Scientist: The target is a DUF1858 domain-containing protein from a Chloroflexota bacterium: MARRMRITRKTRIEDILDRYPHAVAVLDEFGVYFDPFTYVNLKATVEEAAGYNAVKDHKAFLHALQKAVDNPPPKE

The starting design is an 88-residue minibinder: SPELDAVIAQFEAVKADIAELLKKAGDDPLTREFRRQVQYYIDKIDRAIEEAKTAGDTSEIVLKMRQALSLLQVLYILKKRYVRKKNS

Co-folded model of the target and the binder:
């Protein structure tokens, strides 16, 4: 069983959010939004999503995603 | 404003879709986290709708609503896929 996902620039956004829904807050923080009226392309990698959304600091975005994965919400 | 009306209509549709999906969802930790994130963005959009009732210019409010709605739609699509896989 995998413990924590390693986040790289090639990791797909959909794979992160499938396991870690709370990471959506990182998308919001860095201004990463998908087109809501026609389709959502969740197969985009971290670097593709950052580029498409003109994220200024791709390294900070990647670090924030890794932090979210490493620090999951407390279990109930 | 036609832009505000459009985003409210889209929000209500997504909210209804999520409610229907959650009737089929279980009570596992991942589903509980999904519910928390969904509720956070629903509340955010609800507050923006209230703010828009008294705003002179709603353009910034509409933008913030579309951004939150984008994230809500992402959550919905992934959860729908997860529920479908679990039931197959």

Where do they meet?

Colleague: The binder's second and third helices cover a patch of the target that includes Leu17, Pro21, Val24, Tyr33, Phe34, Pro36 and Leu42. Around it, the target's acidic Glu14, Asp18, Asp28 and Glu76 pair with basic binder residues. All structures and binding effects here are a model's predictions, plausible but unmeasured.

Scientist: Take that design as the template and mutate the binder's Arg32 to Pro and Gln67 to Arg. Arg32 pairs with target Glu76, and Gln67 rests on target Tyr33. Does this favour or disfavour binding?

Colleague: It is predicted to disfavour binding. Arg67 still meets target Tyr33, but the salt bridge goes, and proline, lacking a backbone NH, may disturb the second helix.

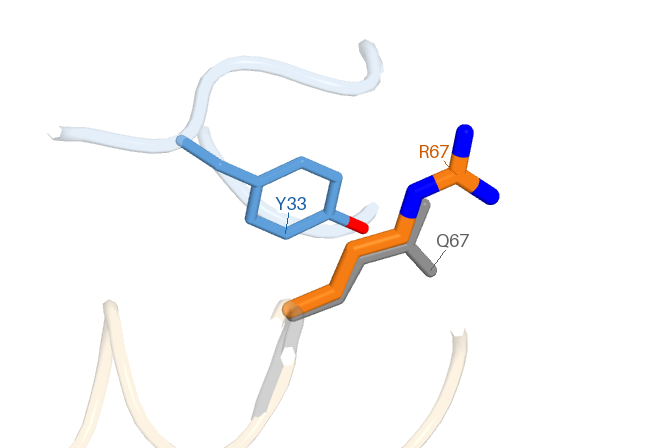
Gln67 to Arg beside target Tyr33, with the old side chain gray, the new one orange and target residues blue. Only one of the repeated predictions is pictured each time, with dashes for its possible hydrogen bonds; the discussion ignores those that don't recur across predictions.

Scientist: If we made Glu3 to Ala, Ala9 to Lys, Arg35 to Ile and Thr58 to Pro, none at a steady target contact, would binding suffer?

Colleague: Yes, predicted binding suffers badly, with no reliable placement of the binder. Contacts don't explain it; perhaps the binder's own fold is affected.

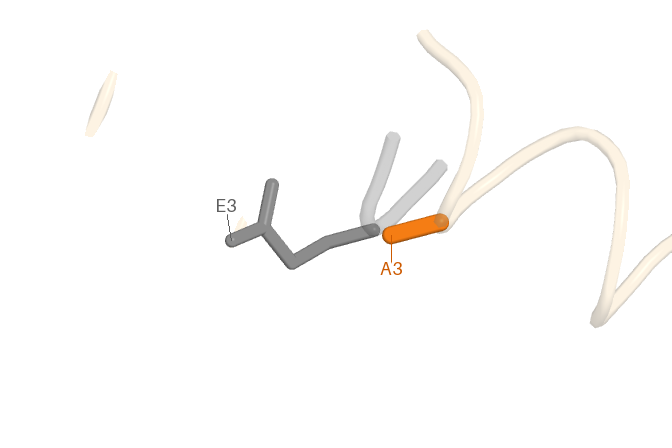
Glu3 to Ala, overlaid on the template's pose, with no target residue nearby.

Scientist: Leu30 lies on target Pro21, and Leu78 on target Leu17. Does the design with Leu30 to Val and Leu78 to Met gain or lose affinity?

Colleague: It loses much of its predicted affinity. Val30 keeps its partner, while Met78 also reaches target Glu14 and Asp18, and binder Arg81 loses its salt bridge to Asp18. Methionine may be intruding on that charged cluster.

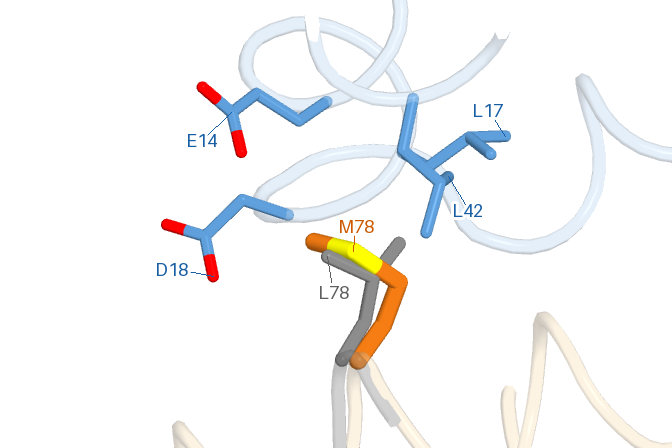
Leu78 to Met among target Glu14, Leu17, Asp18 and Leu42.

Scientist: Is complex formation favoured or disfavoured by Ile45 to Val and Lys86 to Gln? Neither holds a target contact.

Colleague: Neither; the prediction stays about level, and we keep the template. Both replacements are mild and remain off the interface.

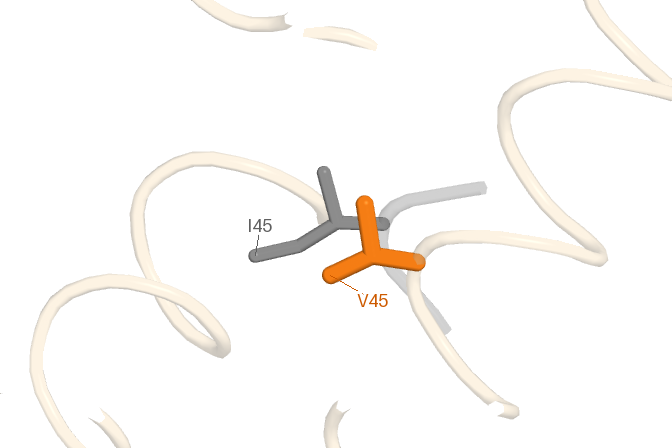
Ile45 to Val, with no target residue nearby.

Scientist: Arg32 bridges to target Glu76, and Leu71 sits against target Val24, Asp28 and Tyr33. Do Arg32 to Tyr and Leu71 to Met weaken or strengthen the association?

Colleague: They weaken it greatly in the model. Tyr32 touches target Glu76 but offers no charge. Met71 trades target Asp28 for Leu27, and binder Gln37 leaves target Pro21. Either the lost charge or a poorer fit could be responsible.

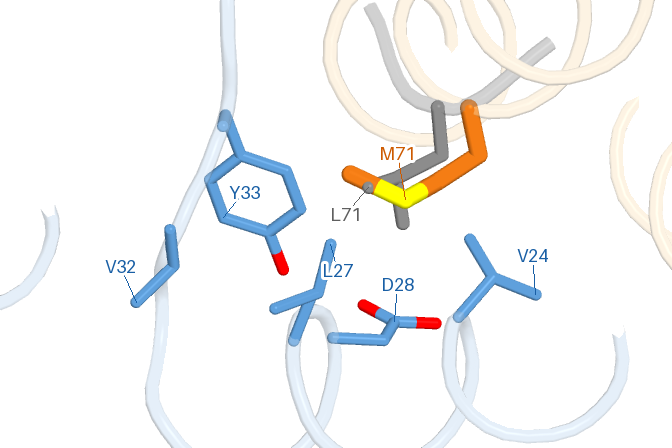
Leu71 to Met among target Val24, Leu27, Asp28 and Tyr33.

Scientist: Consider Glu33 to Arg, Gln67 to Ile, Gln73 to Ile and Ile77 to Asn. In order, the originals touch the target at Pro21, His22 and Pro73; at Tyr33; at Pro36; and faintly at Leu42. How does this compare with the template?

Colleague: It is expected to bind far worse, and no dependable complex emerges. A charge reversal arrives with three polarity swaps, so the cause can't be isolated.

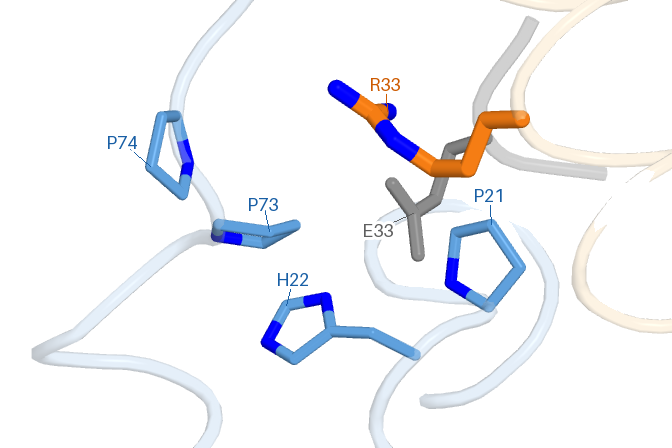
Glu33 to Arg near target Pro21, His22 and Pro73.

Scientist: Comment on Leu30 to Met, Ser70 to Ala, Leu71 to Phe and Leu75 to Met. Leu30 touches target Pro21, Ser70 hydrogen-bonds to the backbone of target Phe34, and the other leucines share target Val24.

Colleague: They strongly disfavour predicted binding. Met30 shifts to target Arg19, Ala70 cannot make the hydrogen bond, Met75 only grazes target Val24, and binder Gln73 leaves target Pro36. Phe71 adds target Leu27 and Phe34, but touching more residues need not mean fitting better.

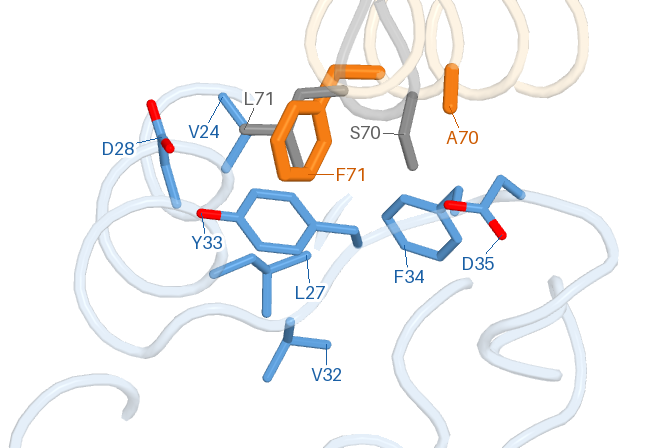
Leu71 to Phe and Ser70 to Ala near target Val24, Asp28, Tyr33 and Phe34.

Scientist: Would binding suffer with Leu30 to Ile and Arg81 to Tyr? Leu30 rests on target Pro21, and Arg81 pairs with target Glu14 and Asp18.

Colleague: Yes, the model says it would. Ile30 preserves its contact, but Tyr81 finds no lasting partner, which makes the lost salt bridges the likelier cause.

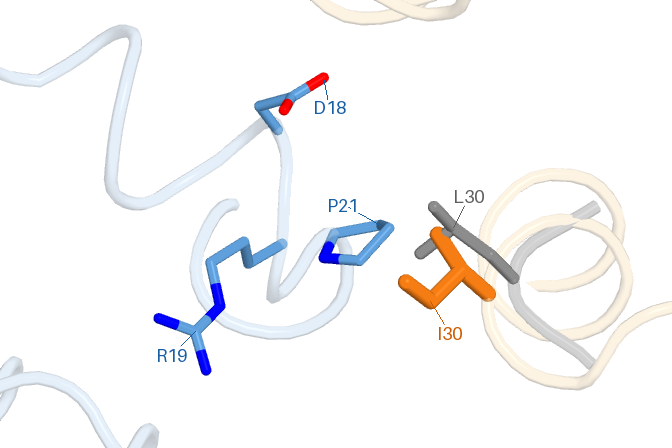
Leu30 to Ile near target Asp18, Arg19 and Pro21.

Scientist: Tell me whether Arg32 to Pro with Leu78 to Val gains or loses affinity. The originals meet target Glu76 and Leu17, respectively.

Colleague: It loses predicted affinity. Pro32 disengages, and Val78 touches target Leu17 and Asp18. Binder Lys85 takes over Asp18 from Arg81, while binder Leu30 and Gln73 lose their contacts. Both new residues are poorer helix formers, which may explain the shifts.

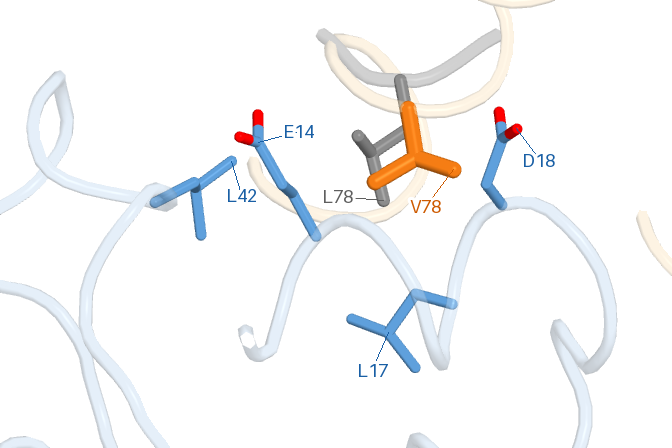
Leu78 to Val among target Glu14, Leu17, Asp18 and Leu42.

Scientist: Is the complex favoured or disfavoured by Asp17 to Ser, Thr31 to Ser, Ile61 to Thr and Met65 to Ile? None steadily touches the target.

Colleague: Favoured, by prediction, so this becomes the template. The new residues stay off the target too, and binder Glu33 even loses target His22. Contacts don't account for the gain; together the mutations may adjust how the helices sit.

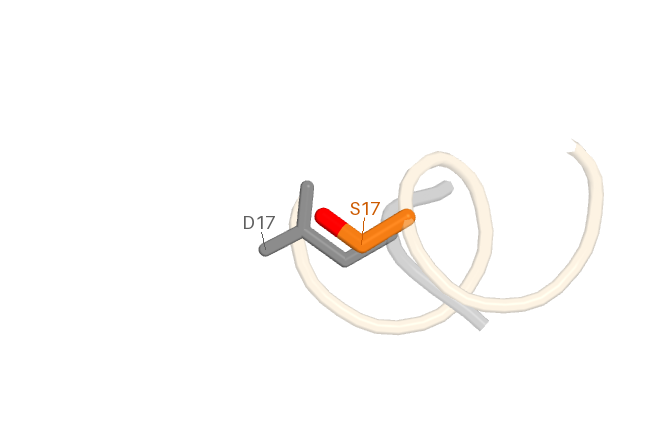
Asp17 to Ser, with no target residue nearby.

Scientist: Do Val38 to Leu and Glu50 to Ala, both without steady target contacts, weaken or strengthen the association?

Colleague: They weaken the modelled association sharply, leaving the binding mode uncertain. No direct contact explains it, though a larger residue at 38, next to the binder's interface residue Gln37, might upset helix packing.

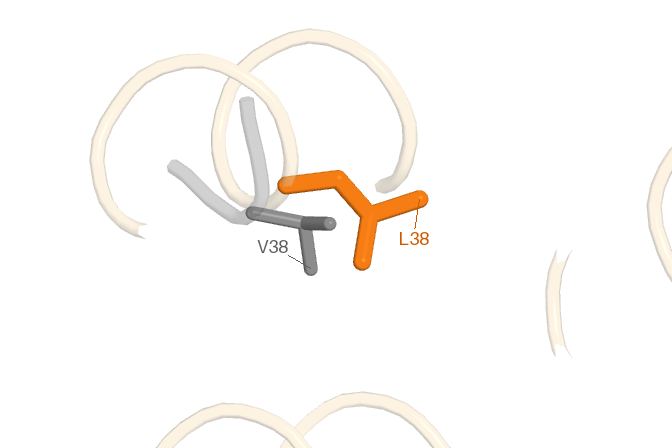
Val38 to Leu, overlaid on the template's pose, with no target residue nearby.

Scientist: Ser70 lies against target Phe34, and Leu71 against target Val24, Asp28 and Tyr33. Following Ser70 to Trp and Leu71 to Tyr, how does the design compare?

Colleague: Predicted binding is much worse, without a credible docked arrangement. Two adjacent bulky rings probably overfill the centre of the interface.

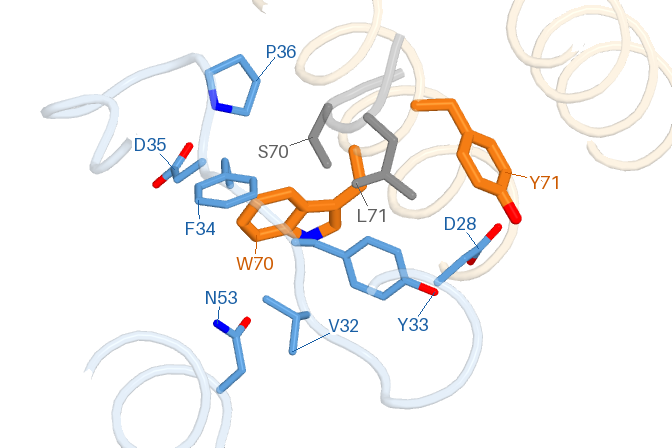
Ser70 to Trp and Leu71 to Tyr, overlaid on the template's pose near target Asp28, Tyr33, Phe34 and Pro36.

Scientist: Do Val62 to Ile and Lys79 to Phe favour or disfavour binding? Neither original has a lasting target contact.

Colleague: They favour predicted binding, and this design is the new template. Neither replacement engages the target. Both add hydrophobic bulk to the third helix and might steady it, but that is an inference.

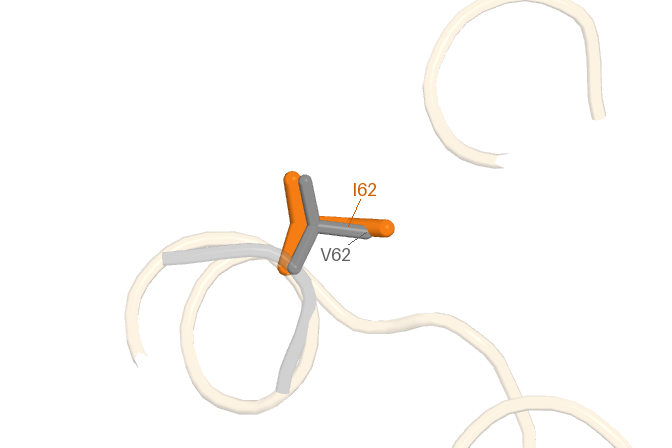
Val62 to Ile, with no target residue nearby.

Scientist: Tyr41 leans on target Val24 and Asp28 and hydrogen-bonds to the latter; Lys53 has no steady partner. Would binding suffer with Tyr41 to Phe and Lys53 to Arg?

Colleague: No, it is expected to hold steady, and the template stays. Phe41 keeps both packing contacts and Arg53 stays clear, although the binder's Phe34 loses target Asp18. The ring seems to matter more than its hydroxyl.

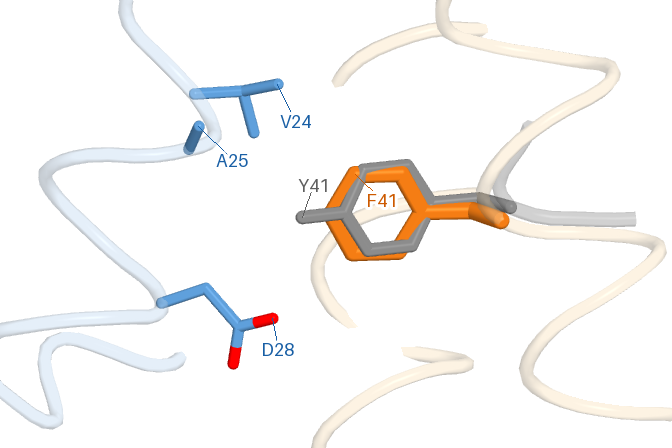
Tyr41 to Phe beside target Val24, Ala25 and Asp28.

Scientist: Glu33 touches target Pro21 and Pro73, and Leu78 touches target Leu17 and Leu42. Do Glu33 to Ala and Leu78 to Phe gain or lose affinity?

Colleague: Predicted affinity falls. Ala33 scarcely reaches target Pro21, and Phe78 spreads onto target Glu14 and Asp18. Binder Phe34, Leu71 and Gln73 each lose a contact, suggesting that the complex sits less snugly.

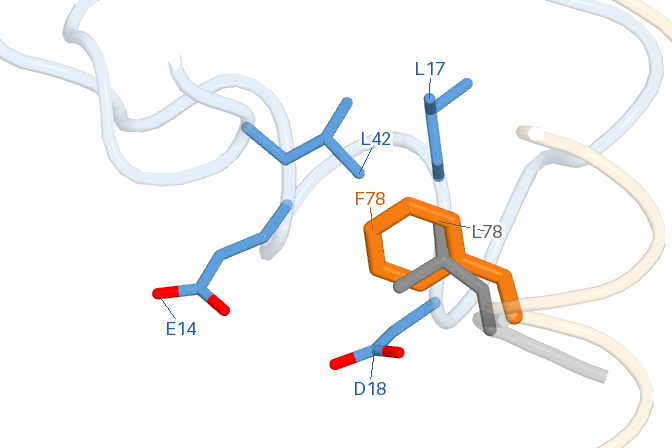
Leu78 to Phe among target Glu14, Leu17, Asp18 and Leu42.

Scientist: Is the complex favoured or disfavoured by Arg32 to Pro, Arg36 to Tyr, Gln73 to Glu and Leu75 to Ala? Both arginines brush target Glu76, Arg36 also target Pro73; Gln73 meets target Pro36, and Leu75 target Val24.

Colleague: Heavily disfavoured in the prediction, with no trustworthy placement. Plausibly the proline strains the helix, alanine leaves a gap, and the more negative charge suits this acidic site poorly.

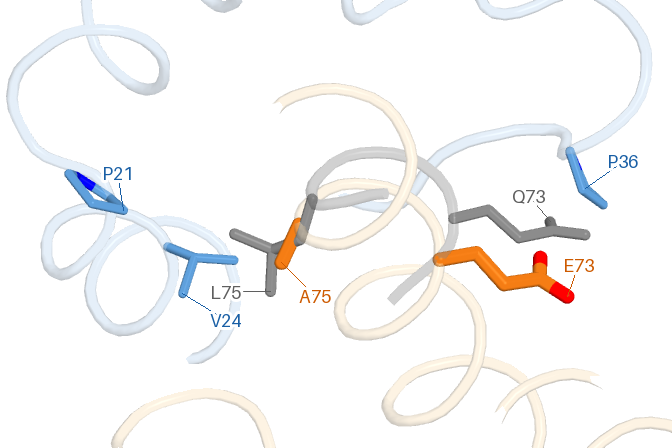
Gln73 to Glu and Leu75 to Ala near target Pro21, Val24 and Pro36.

Scientist: Leu71 now contacts target Val24, Leu27, Asp28 and Tyr33, while Arg81 bridges target Glu14 and Asp18. Do Leu71 to Ile and Arg81 to His weaken or strengthen the association?

Colleague: They weaken it, as modelled. Ile71 misses target Leu27, His81 holds no contact, and binder Phe34 and Gln73 lose contacts too. Like tyrosine, histidine probably lacks the reach and reliable charge needed at 81.

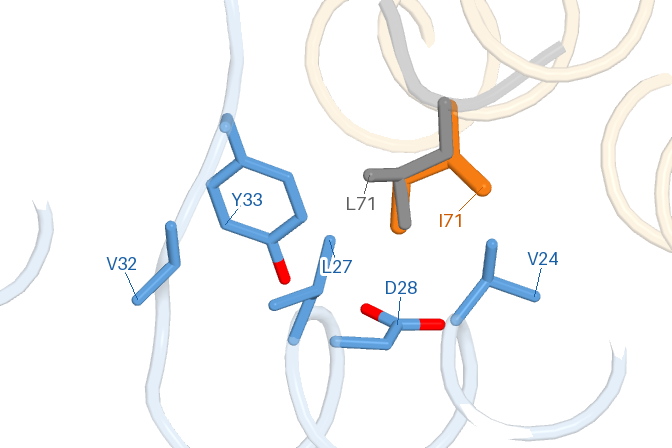
Leu71 to Ile among target Val24, Leu27, Asp28 and Tyr33.

Scientist: How does binding compare after Arg32 to Lys, Leu69 to Pro, Gln73 to Phe and Ile77 to Ala? Arg32 grazes target Glu76, Leu69 has no steady partner, Gln73 meets target Pro36, and Ile77 target Leu42.

Colleague: It is predicted to be far worse, and the binder's position becomes uncertain. Proline within the third helix, which carries much of the interface, is a likely but unproven cause.

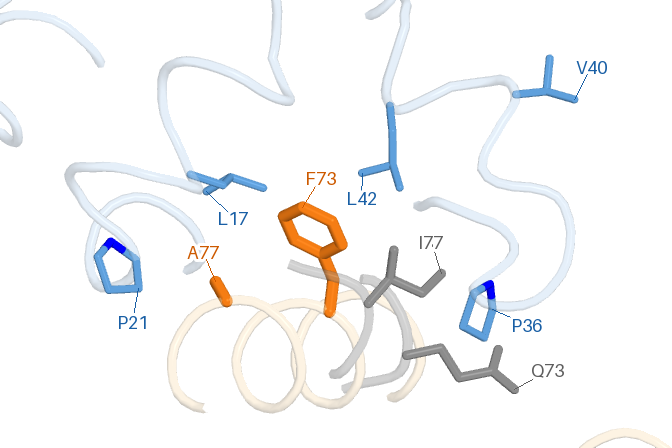
Gln73 to Phe and Ile77 to Ala near target Leu17, Pro36 and Leu42.

Scientist: Comment on Gln10 to Asp and Gly56 to Pro. Gln10 touches target Phe37, while Gly56 sits in a loop off the interface.

Colleague: They neither favour nor disfavour predicted binding appreciably, so the template stands. Asp10 lets go of the target and Pro56 stays away. Binder Gln73 loses target Pro36, while binder Ile77 gains target Tyr39. These edge contacts appear negotiable.

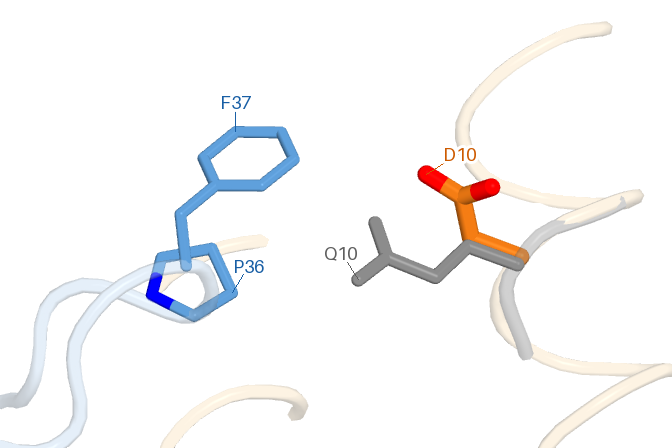
Gln10 to Asp near target Pro36 and Phe37.

Scientist: Which design is best overall?

Colleague: The one carrying Asp17 to Ser, Thr31 to Ser, Ile61 to Thr, Met65 to Ile, Val62 to Ile and Lys79 to Phe. It is predicted to bind far better than the start, with a confidently modelled interface, though none of these residues steadily touches the target.

Its sequence is: SPELDAVIAQFEAVKASIAELLKKAGDDPLSREFRRQVQYYIDKIDRAIEEAKTAGDTSETILKIRQALSLLQVLYILFKRYVRKKNS

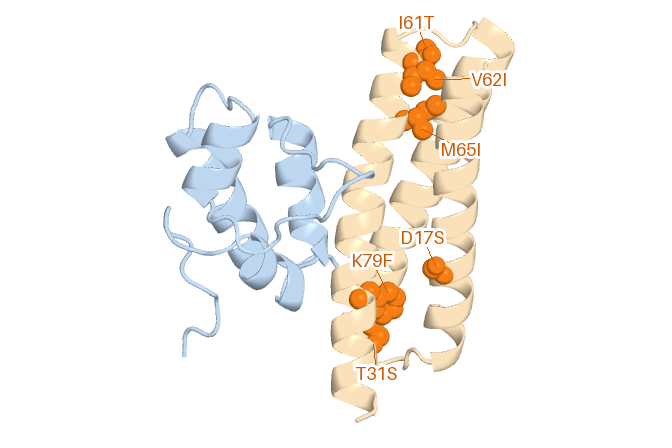
The final complex, target pale blue and binder pale orange, with side chains that differ from the start as orange spheres.

Scientist: So what does this target want from a binder?

Colleague: The predictions favour an aliphatic centre: binder Leu71, Val74, Leu75, Ile77 and Leu78 against target Leu17, Val24, Leu27, Tyr33, Phe34 and Leu42. Beside it they favour a small Ser70 bonding to the backbone of target Phe34, and a ring at binder position 41. Binder Leu30, Glu33, Phe34 and Gln37 cover target Pro21. Positive charges flank the patch, with binder Lys44 at target Asp28 and binder Arg81 at target Glu14 and Asp18.

Since mutations always come in groups, individual rules are tentative. The predictions argue against helix prolines, bulky rings at 70 and 71, and replacing Leu71, Leu78 or Arg81. They favour keeping those contacts and refining the helices behind them, although changes there can also cost a great deal.